# A nanobody against a gene transfer agent family protein

The surface covered by this nanobody combined a largely hydrophobic patch of helices, a short stretch of strand and an acidic terminal loop. It belonged to a gene transfer agent family protein. All structures and binding effects described here were computed rather than measured.

Target sequence: MMRDARIEQPFGDGIYPFRLGYGQITELQEKCDCGPMRLLSRLQSGDWKIEDVFETVRIGLIGGGMEPKEALKLAGRYVKERPPLESHPLALAIVFAGLAGAPDETVGE

Starting binder sequence: QLQLVESGGGLVQAGGSMRLSCAASRNIISYIMGWHRQAPGKQRELVAKILLLLTDYADSVKGRFTISRDNTKNTVYLQMNSLKVEDTAVYYCAAFHVLRQKEYWGQGTQVTVSS

Structure prediction before any mutation:
Amino acid sequence: MMRDARIEQPFGDGIYPFRLGYGQITELQEKCDCGPMRLLSRLQSGDWKIEDVFETVRIGLIGGGMEPKEALKLAGRYVKERPPLESHPLALAIVFAGLAGAPDETVGE
Amino acid sequence: QLQLVESGGGLVQAGGSMRLSCAASRNIISYIMGWHRQAPGKQRELVAKILLLLTDYADSVKGRFTISRDNTKNTVYLQMNSLKVEDTAVYYCAAFHVLRQKEYWGQGTQVTVSS
């Protein structure tokens, strides 16, 4: 079974694909100045910076196929202009899926 | 729906050790698994949590408690050493599905630490 890191999640005004491929992970490491496992740790422990959430969402949108300028605009509107805790669970999901792959969804959950 | 069943609680003397278990009804890899506790008259508090290889602990239990998981048994453990009377509480297993963002709770198991 090929594990694709692509997930579809509600965000802002719609449902969007997010994906952290190798290129996205390398950019995210640069922006957050840490490896992806440490980023996951920060997001899980509450030790995260607002940039950890913003950059994960923005770069995840790009990896999911969104044009970079549109990703910046959408993440700006729905992450930067809203309380950061609204997007924290999404950032956690994006990083987790990028590291572990997106597991099969279970019907009825 | 994920079902969680705690076991291993009971009475123990201060300074003793005890291991709690939480059996899950399905695979737990996509969940943050955790232990919470609630002493009489107090708010429920996080004790420890685990996601993949990452663990996190409340300051009050660091160095004394260890959370671990066995994915082949869909089971999470809390090893509690150097127990104090203050650790007396009902301990709850909790699971948070990272992708679906849905939370599940066990029924709890009583831990009583006698002086």

The binder's CDR2 leucines lay across target M37, L40, S41, Q44 and F96. Its CDR3 met target I7 and the helix running from P89 through F96, while both CDR1 and CDR3 reached the terminal loop. Each round altered the working design, the best variant so far, and substitutions were carried forward only when predicted binding improved.

## Round 1: L54I and V98F

Binder L54 rested against target M37, L40 and S41, and binder V98 against target L92, A93 and F96. Compared with the working design, the double variant was predicted to bind worse. It could not be placed reliably on the target, and neither substitution could be blamed individually.

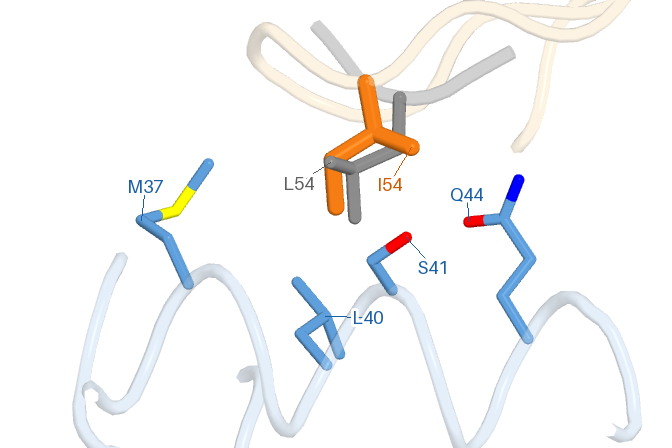
L54I beside target M37, L40, S41 and Q44, with the old side chain gray, the new one orange and target residues blue. These views use one predicted model apiece and draw its polar contacts as dashes; the text follows the consensus of the predictions, so the two can differ.

## Round 2: I32L and L52I

Binder I32 grazed target Q44 and L92, while binder L52 lay against target M37 and F96. Predicted binding worsened greatly with the pair. No dependable binding geometry emerged. Both substitutions merely moved a branch point, suggesting that shape mattered at one or both sites.

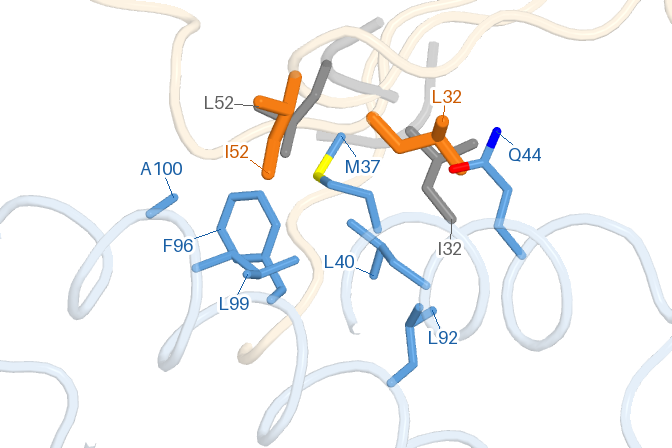
L52I and I32L among target M37, L40, Q44, L92 and F96.

## Round 3: R100L

Binder R100 formed salt bridges with target E105 and E109. Leucine left the modelled interaction about as strong as before and was not kept. It only brushed target E105 and T106, so the bridges probably contributed little, as is common for ion pairs exposed to water.

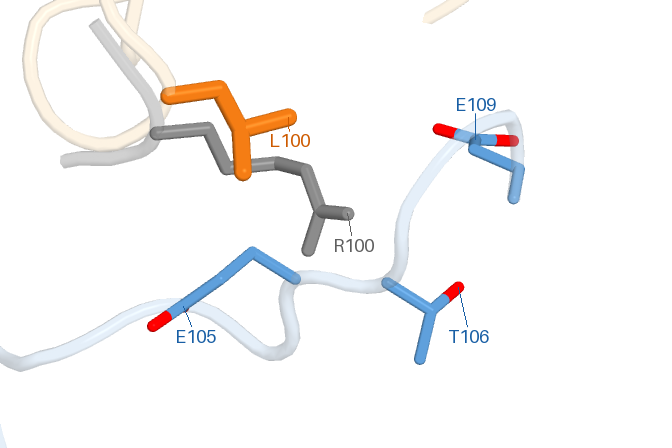
R100L near target E105, T106 and E109.

## Round 4: Y31R

Binder Y31, in CDR1, had no consistent partner on the target. With arginine, the predicted hold was looser. The variant's placement was uncertain, and the contacts offered no explanation.

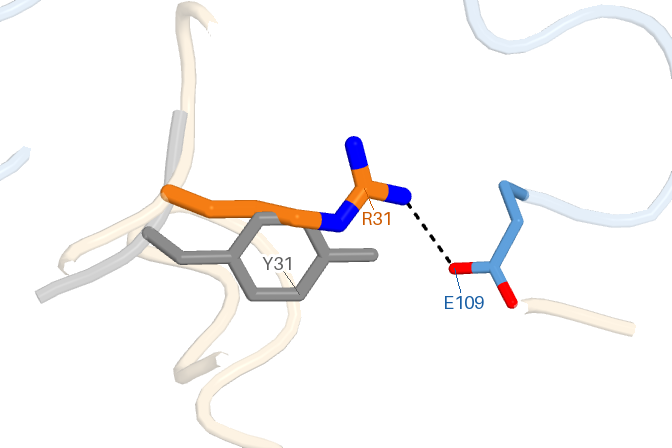
Y31R shown with target E109.

## Round 5: L54R

Binder L54 covered the helical target residues M37, L40 and S41. Set against the working design, the arginine variant was predicted to bind far worse. Its position was unresolved, but a long, charged side chain probably suited this mostly nonpolar patch poorly.

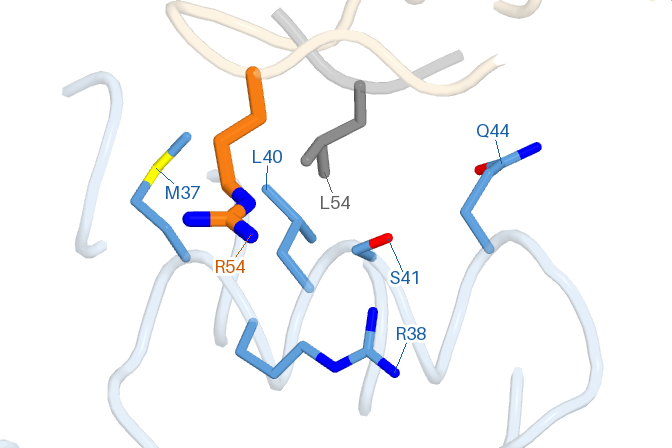
L54R beside target M37, R38, L40, S41 and Q44.

## Round 6: D56N

Binder D56 made glancing contact with target S45. Predicted binding held roughly steady with asparagine, and aspartate stayed. The amide lightly touched target Q44 and S45, suggesting that charge mattered little at this edge.

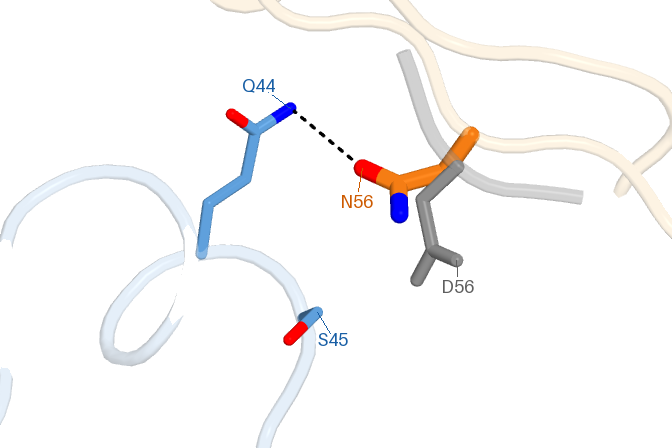
D56N near target Q44 and S45.

## Round 7: L52E

Binder L52 sat against target M37 and F96. Glutamate weakened the predicted interaction. No trustworthy arrangement was found, though the likely cost was stripping water from a carboxylate beside two nonpolar side chains.

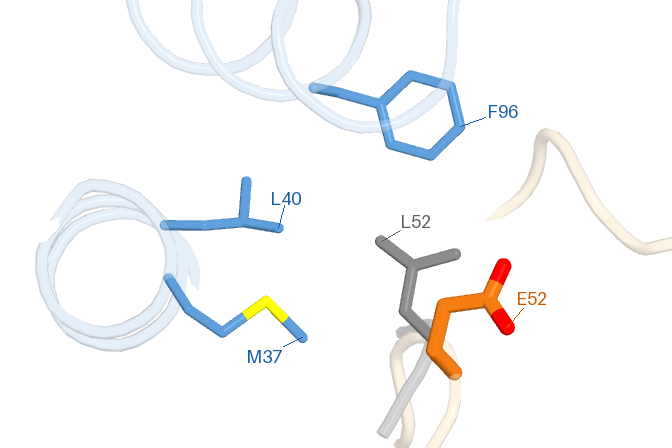
L52E, laid onto the earlier design's pose, with target M37, L40 and F96.

## Round 8: I29R

Binder I29, in CDR1, only skimmed target F96. The substitution made the predicted hold tighter, and it entered the working design.

Arginine formed a salt bridge with target D104 and hydrogen bonds to the backbone of target A100 and A102. Binder S30 and H97 also gained hydrogen bonds to the backbone of target D104. This polar network apparently outweighed a few lost packing contacts and any repulsion from target R3, which the new arginine touched.

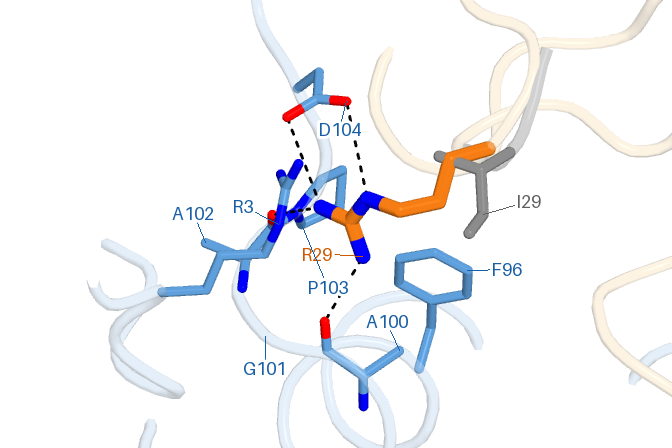
I29R among target R3, F96 and A100 through D104.

## Round 9: L54I and H97D

Binder L54 contacted target M37, L40 and S41, and binder H97 bonded to the backbone of target D104. The variant's computed binding was judged worse than that of the new working design.

The binder shifted. Isoleucine kept the same partners, but aspartate lost the hydrogen bond, and binder R29 let go of target A102. A negative charge near the acidic loop may have hurt, although L54I could also have contributed.

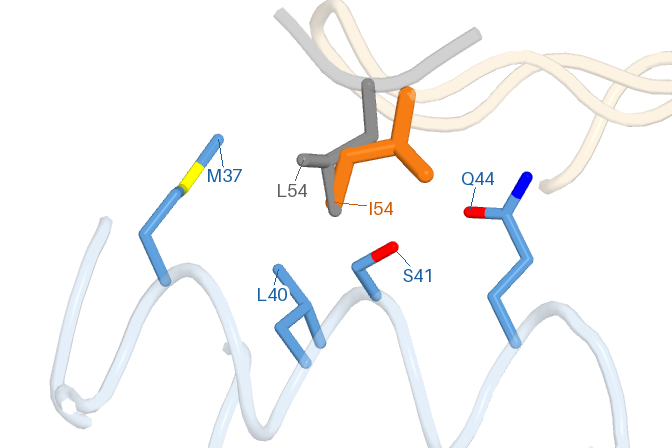
L54I with target M37, L40, S41 and Q44.

## Round 10: S30W and F96E

Binder S30 nestled against target P103 and D104, bonding to the latter's backbone, while the binder's own F96 made no lasting target contact. Predicted binding worsened sharply. With no reliable model of the complex, the effects of added bulk and added charge remained unclear.

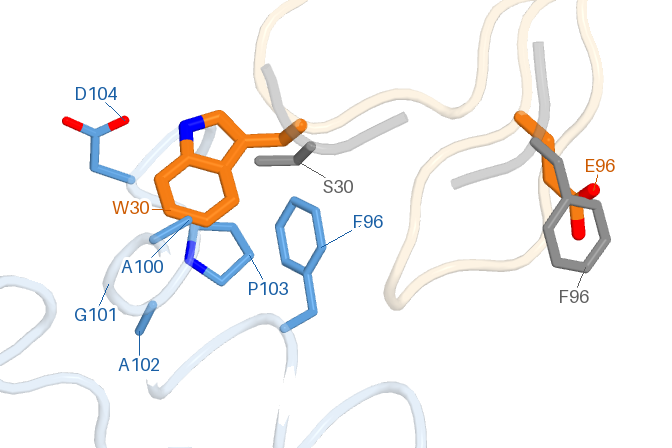
Binder S30W and F96E with target F96 and A100 through D104.

## Round 11: Y31L

Binder Y31 still lacked a regular target contact. Leucine weakened the modelled interaction. It found no partner either, and binder R29 lost its salt bridge to target D104 and its bond to target A102. Tyrosine may therefore have helped position CDR1.

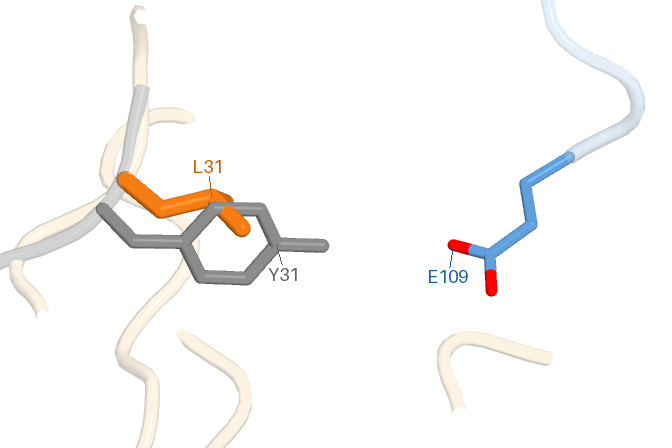
Y31L shown with target E109.

## Round 12: L52V

Binder L52 now touched target F96 and A100. With valine, the expected hold was looser. The shorter side chain retained target F96 but not A100, suggesting that leucine's reach mattered.

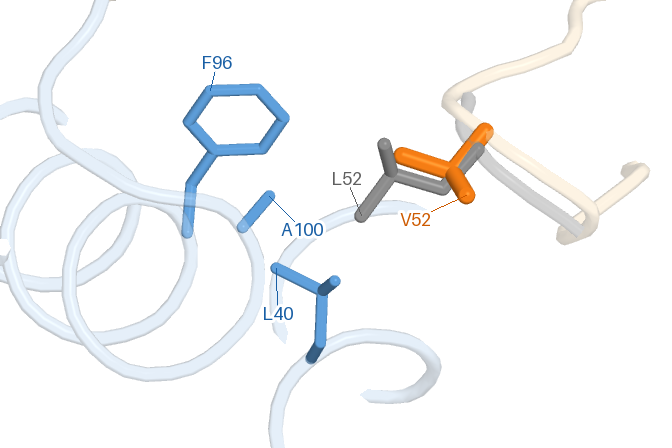
L52V beside target L40, F96 and A100.

## Round 13: S30R

Binder S30 lay against target P103 and bonded to the backbone of target D104. The arginine variant's predicted binding fell below that of the working design. The new residue bonded instead to the backbone of target A100 and G101, while binder R29 lost its bonds to target A100 and A102. The adjacent arginines seemed to compete for one stretch of backbone.

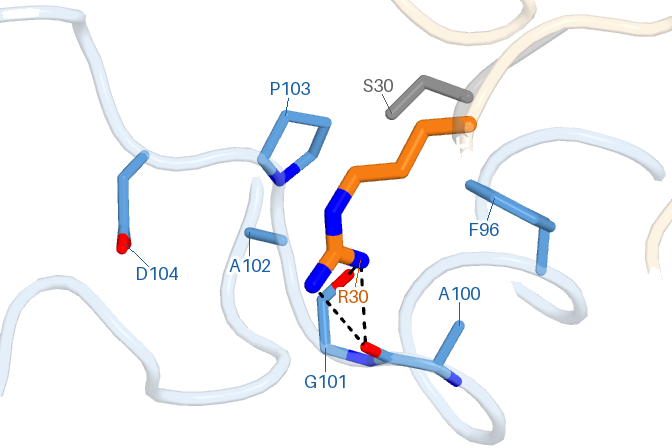
S30R among target F96 and A100 through D104.

## Round 14: I32N and F96L

Binder I32 had marginal contact with target Q44 and L92, and binder F96 had no stable target partner. Predicted binding improved, and both substitutions were carried forward.

Asparagine hydrogen-bonded to target Q44, while leucine still lacked a partner. Binder V98 gained contact with target L92 and A93, and binder R29 bonded to the backbone of target G101. Pairing two amides plausibly helped, though this round alone could not divide the credit.

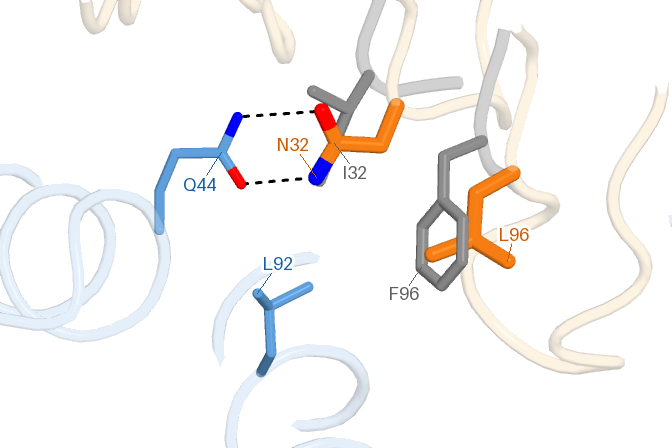
Binder I32N and F96L with target Q44 and L92.

## Round 15: S30W

Binder S30 still met target P103 and the backbone of D104. Tryptophan, introduced alone this time, weakened the predicted interaction. It spread over target F96, A97, A102 and P103, but the hydrogen bond to target D104 disappeared, as did binder R29's salt bridge. The added packing apparently failed to repay the disrupted polar network.

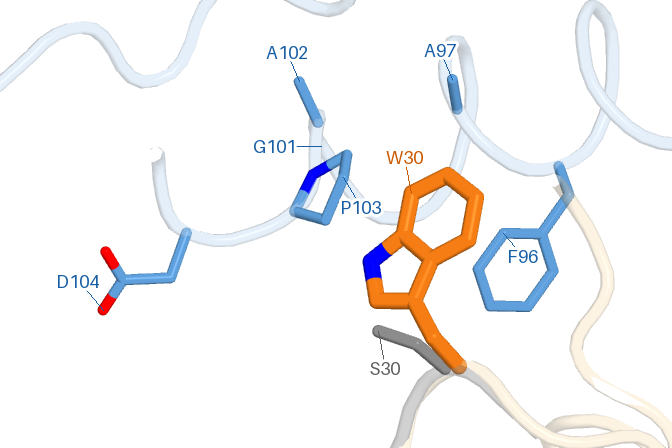
S30W beside target F96, A97 and G101 through D104.

## Round 16: T55P

Binder T55, in CDR2, had no persistent contact with the target. With proline the predicted hold was tighter, and the substitution was kept. Proline likewise had no target partner, and small contact changes elsewhere did not explain the gain. Its ring may have stiffened the loop bearing the leucines.

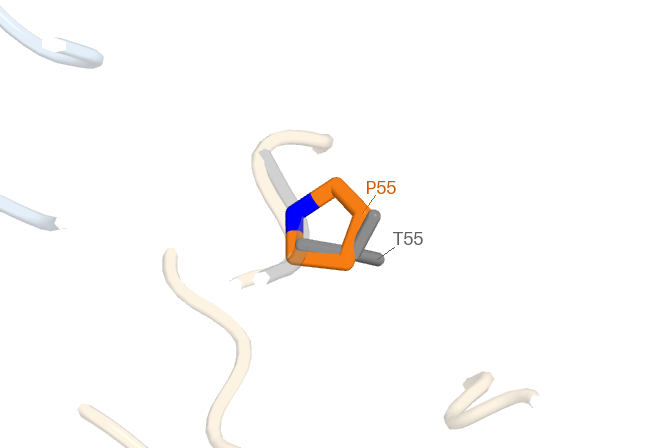
T55P, with no target residue close enough to be drawn.

## Round 17: K49Y

Binder K49 lay along target Q44 and bonded to its backbone. Against the working design, the tyrosine variant's computed binding was judged far worse. Tyrosine preserved both interactions, but the binder's L51, D56 and L99 lost contact with target L92, S45 and I7, respectively. Other contacts formed, so the size of the penalty was not readily explained.

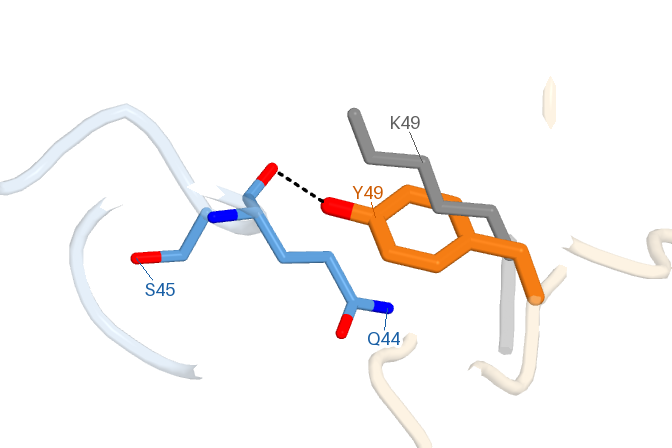
K49Y beside target Q44 and S45.

## Round 18: N32L

Binder N32 hydrogen-bonded to target Q44. Predicted binding worsened with leucine. Similar in size but nonpolar, it only grazed that glutamine, supporting the inference that asparagine's hydrogen bond was useful in itself.

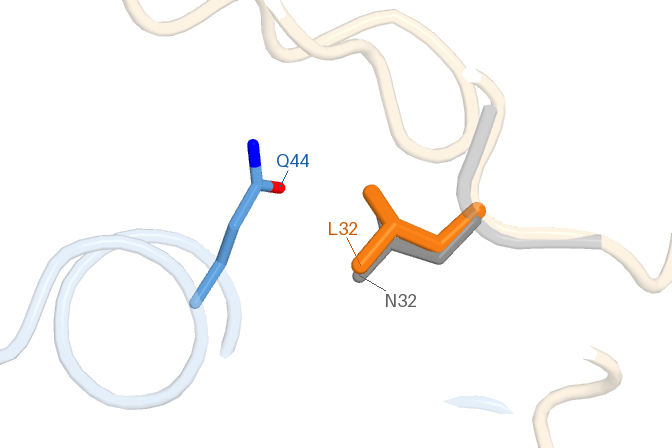
N32L next to target Q44.

## Round 19: S30G and I50F

Binder S30 engaged target P103 and D104, while binder I50 scarcely reached target Q44. Together, the substitutions greatly weakened the predicted interaction. The complex could not be modelled with confidence. Glycine may have loosened CDR1, or phenylalanine may have crowded CDR2.

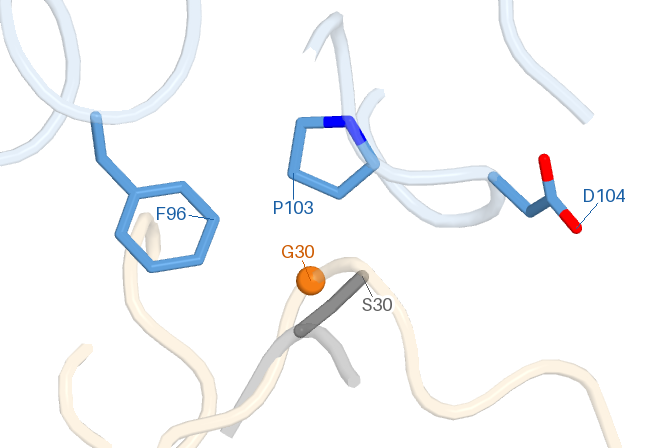
S30G with target F96, P103 and D104.

## The final design

The best variant emerged from round 16 and carried I29R, I32N, T55P and F96L. It was predicted to bind far better than the start, with a confidently modelled interface.

Final binder sequence: QLQLVESGGGLVQAGGSMRLSCAASRNIRSYNMGWHRQAPGKQRELVAKILLLLPDYADSVKGRFTISRDNTKNTVYLQMNSLKVEDTAVYYCAALHVLRQKEYWGQGTQVTVSS

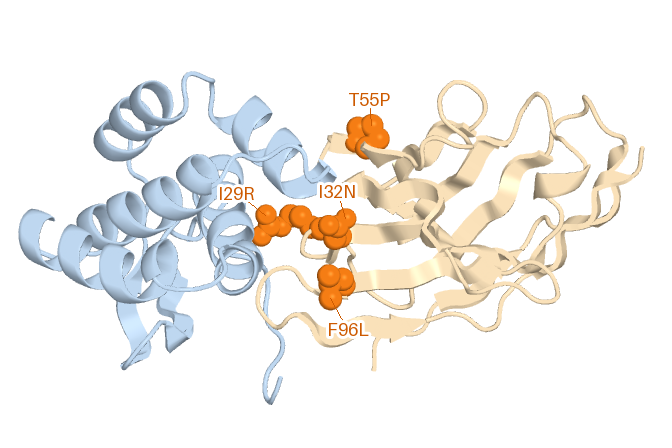
The final complex, with the target pale blue, the binder pale orange and side chains differing from the start as orange spheres.

## What this target wants from a binder

On the helices, the predictions favored aliphatic side chains. Binder L51, L52, L54 and V98 covered the patch around target M37, L40, L92 and F96, and binder L99 extended the interface to target I7 and Q9. Target Q44 was best served by the binder's polar N32 and K49.

At the terminal loop, the predictions favored arginine at binder position 29, reaching target D104 and nearby backbone, supported by a small, hydrogen-bonding S30 and by H97. Binder Y31 and P55 appeared to help indirectly, whereas the charges on binder D56 and R100 seemed dispensable when tested.

The predictions argued against charge at binder positions 52 and 54, a shorter side chain at 52, bulk at 30, leucine at 32 and tyrosine at 49.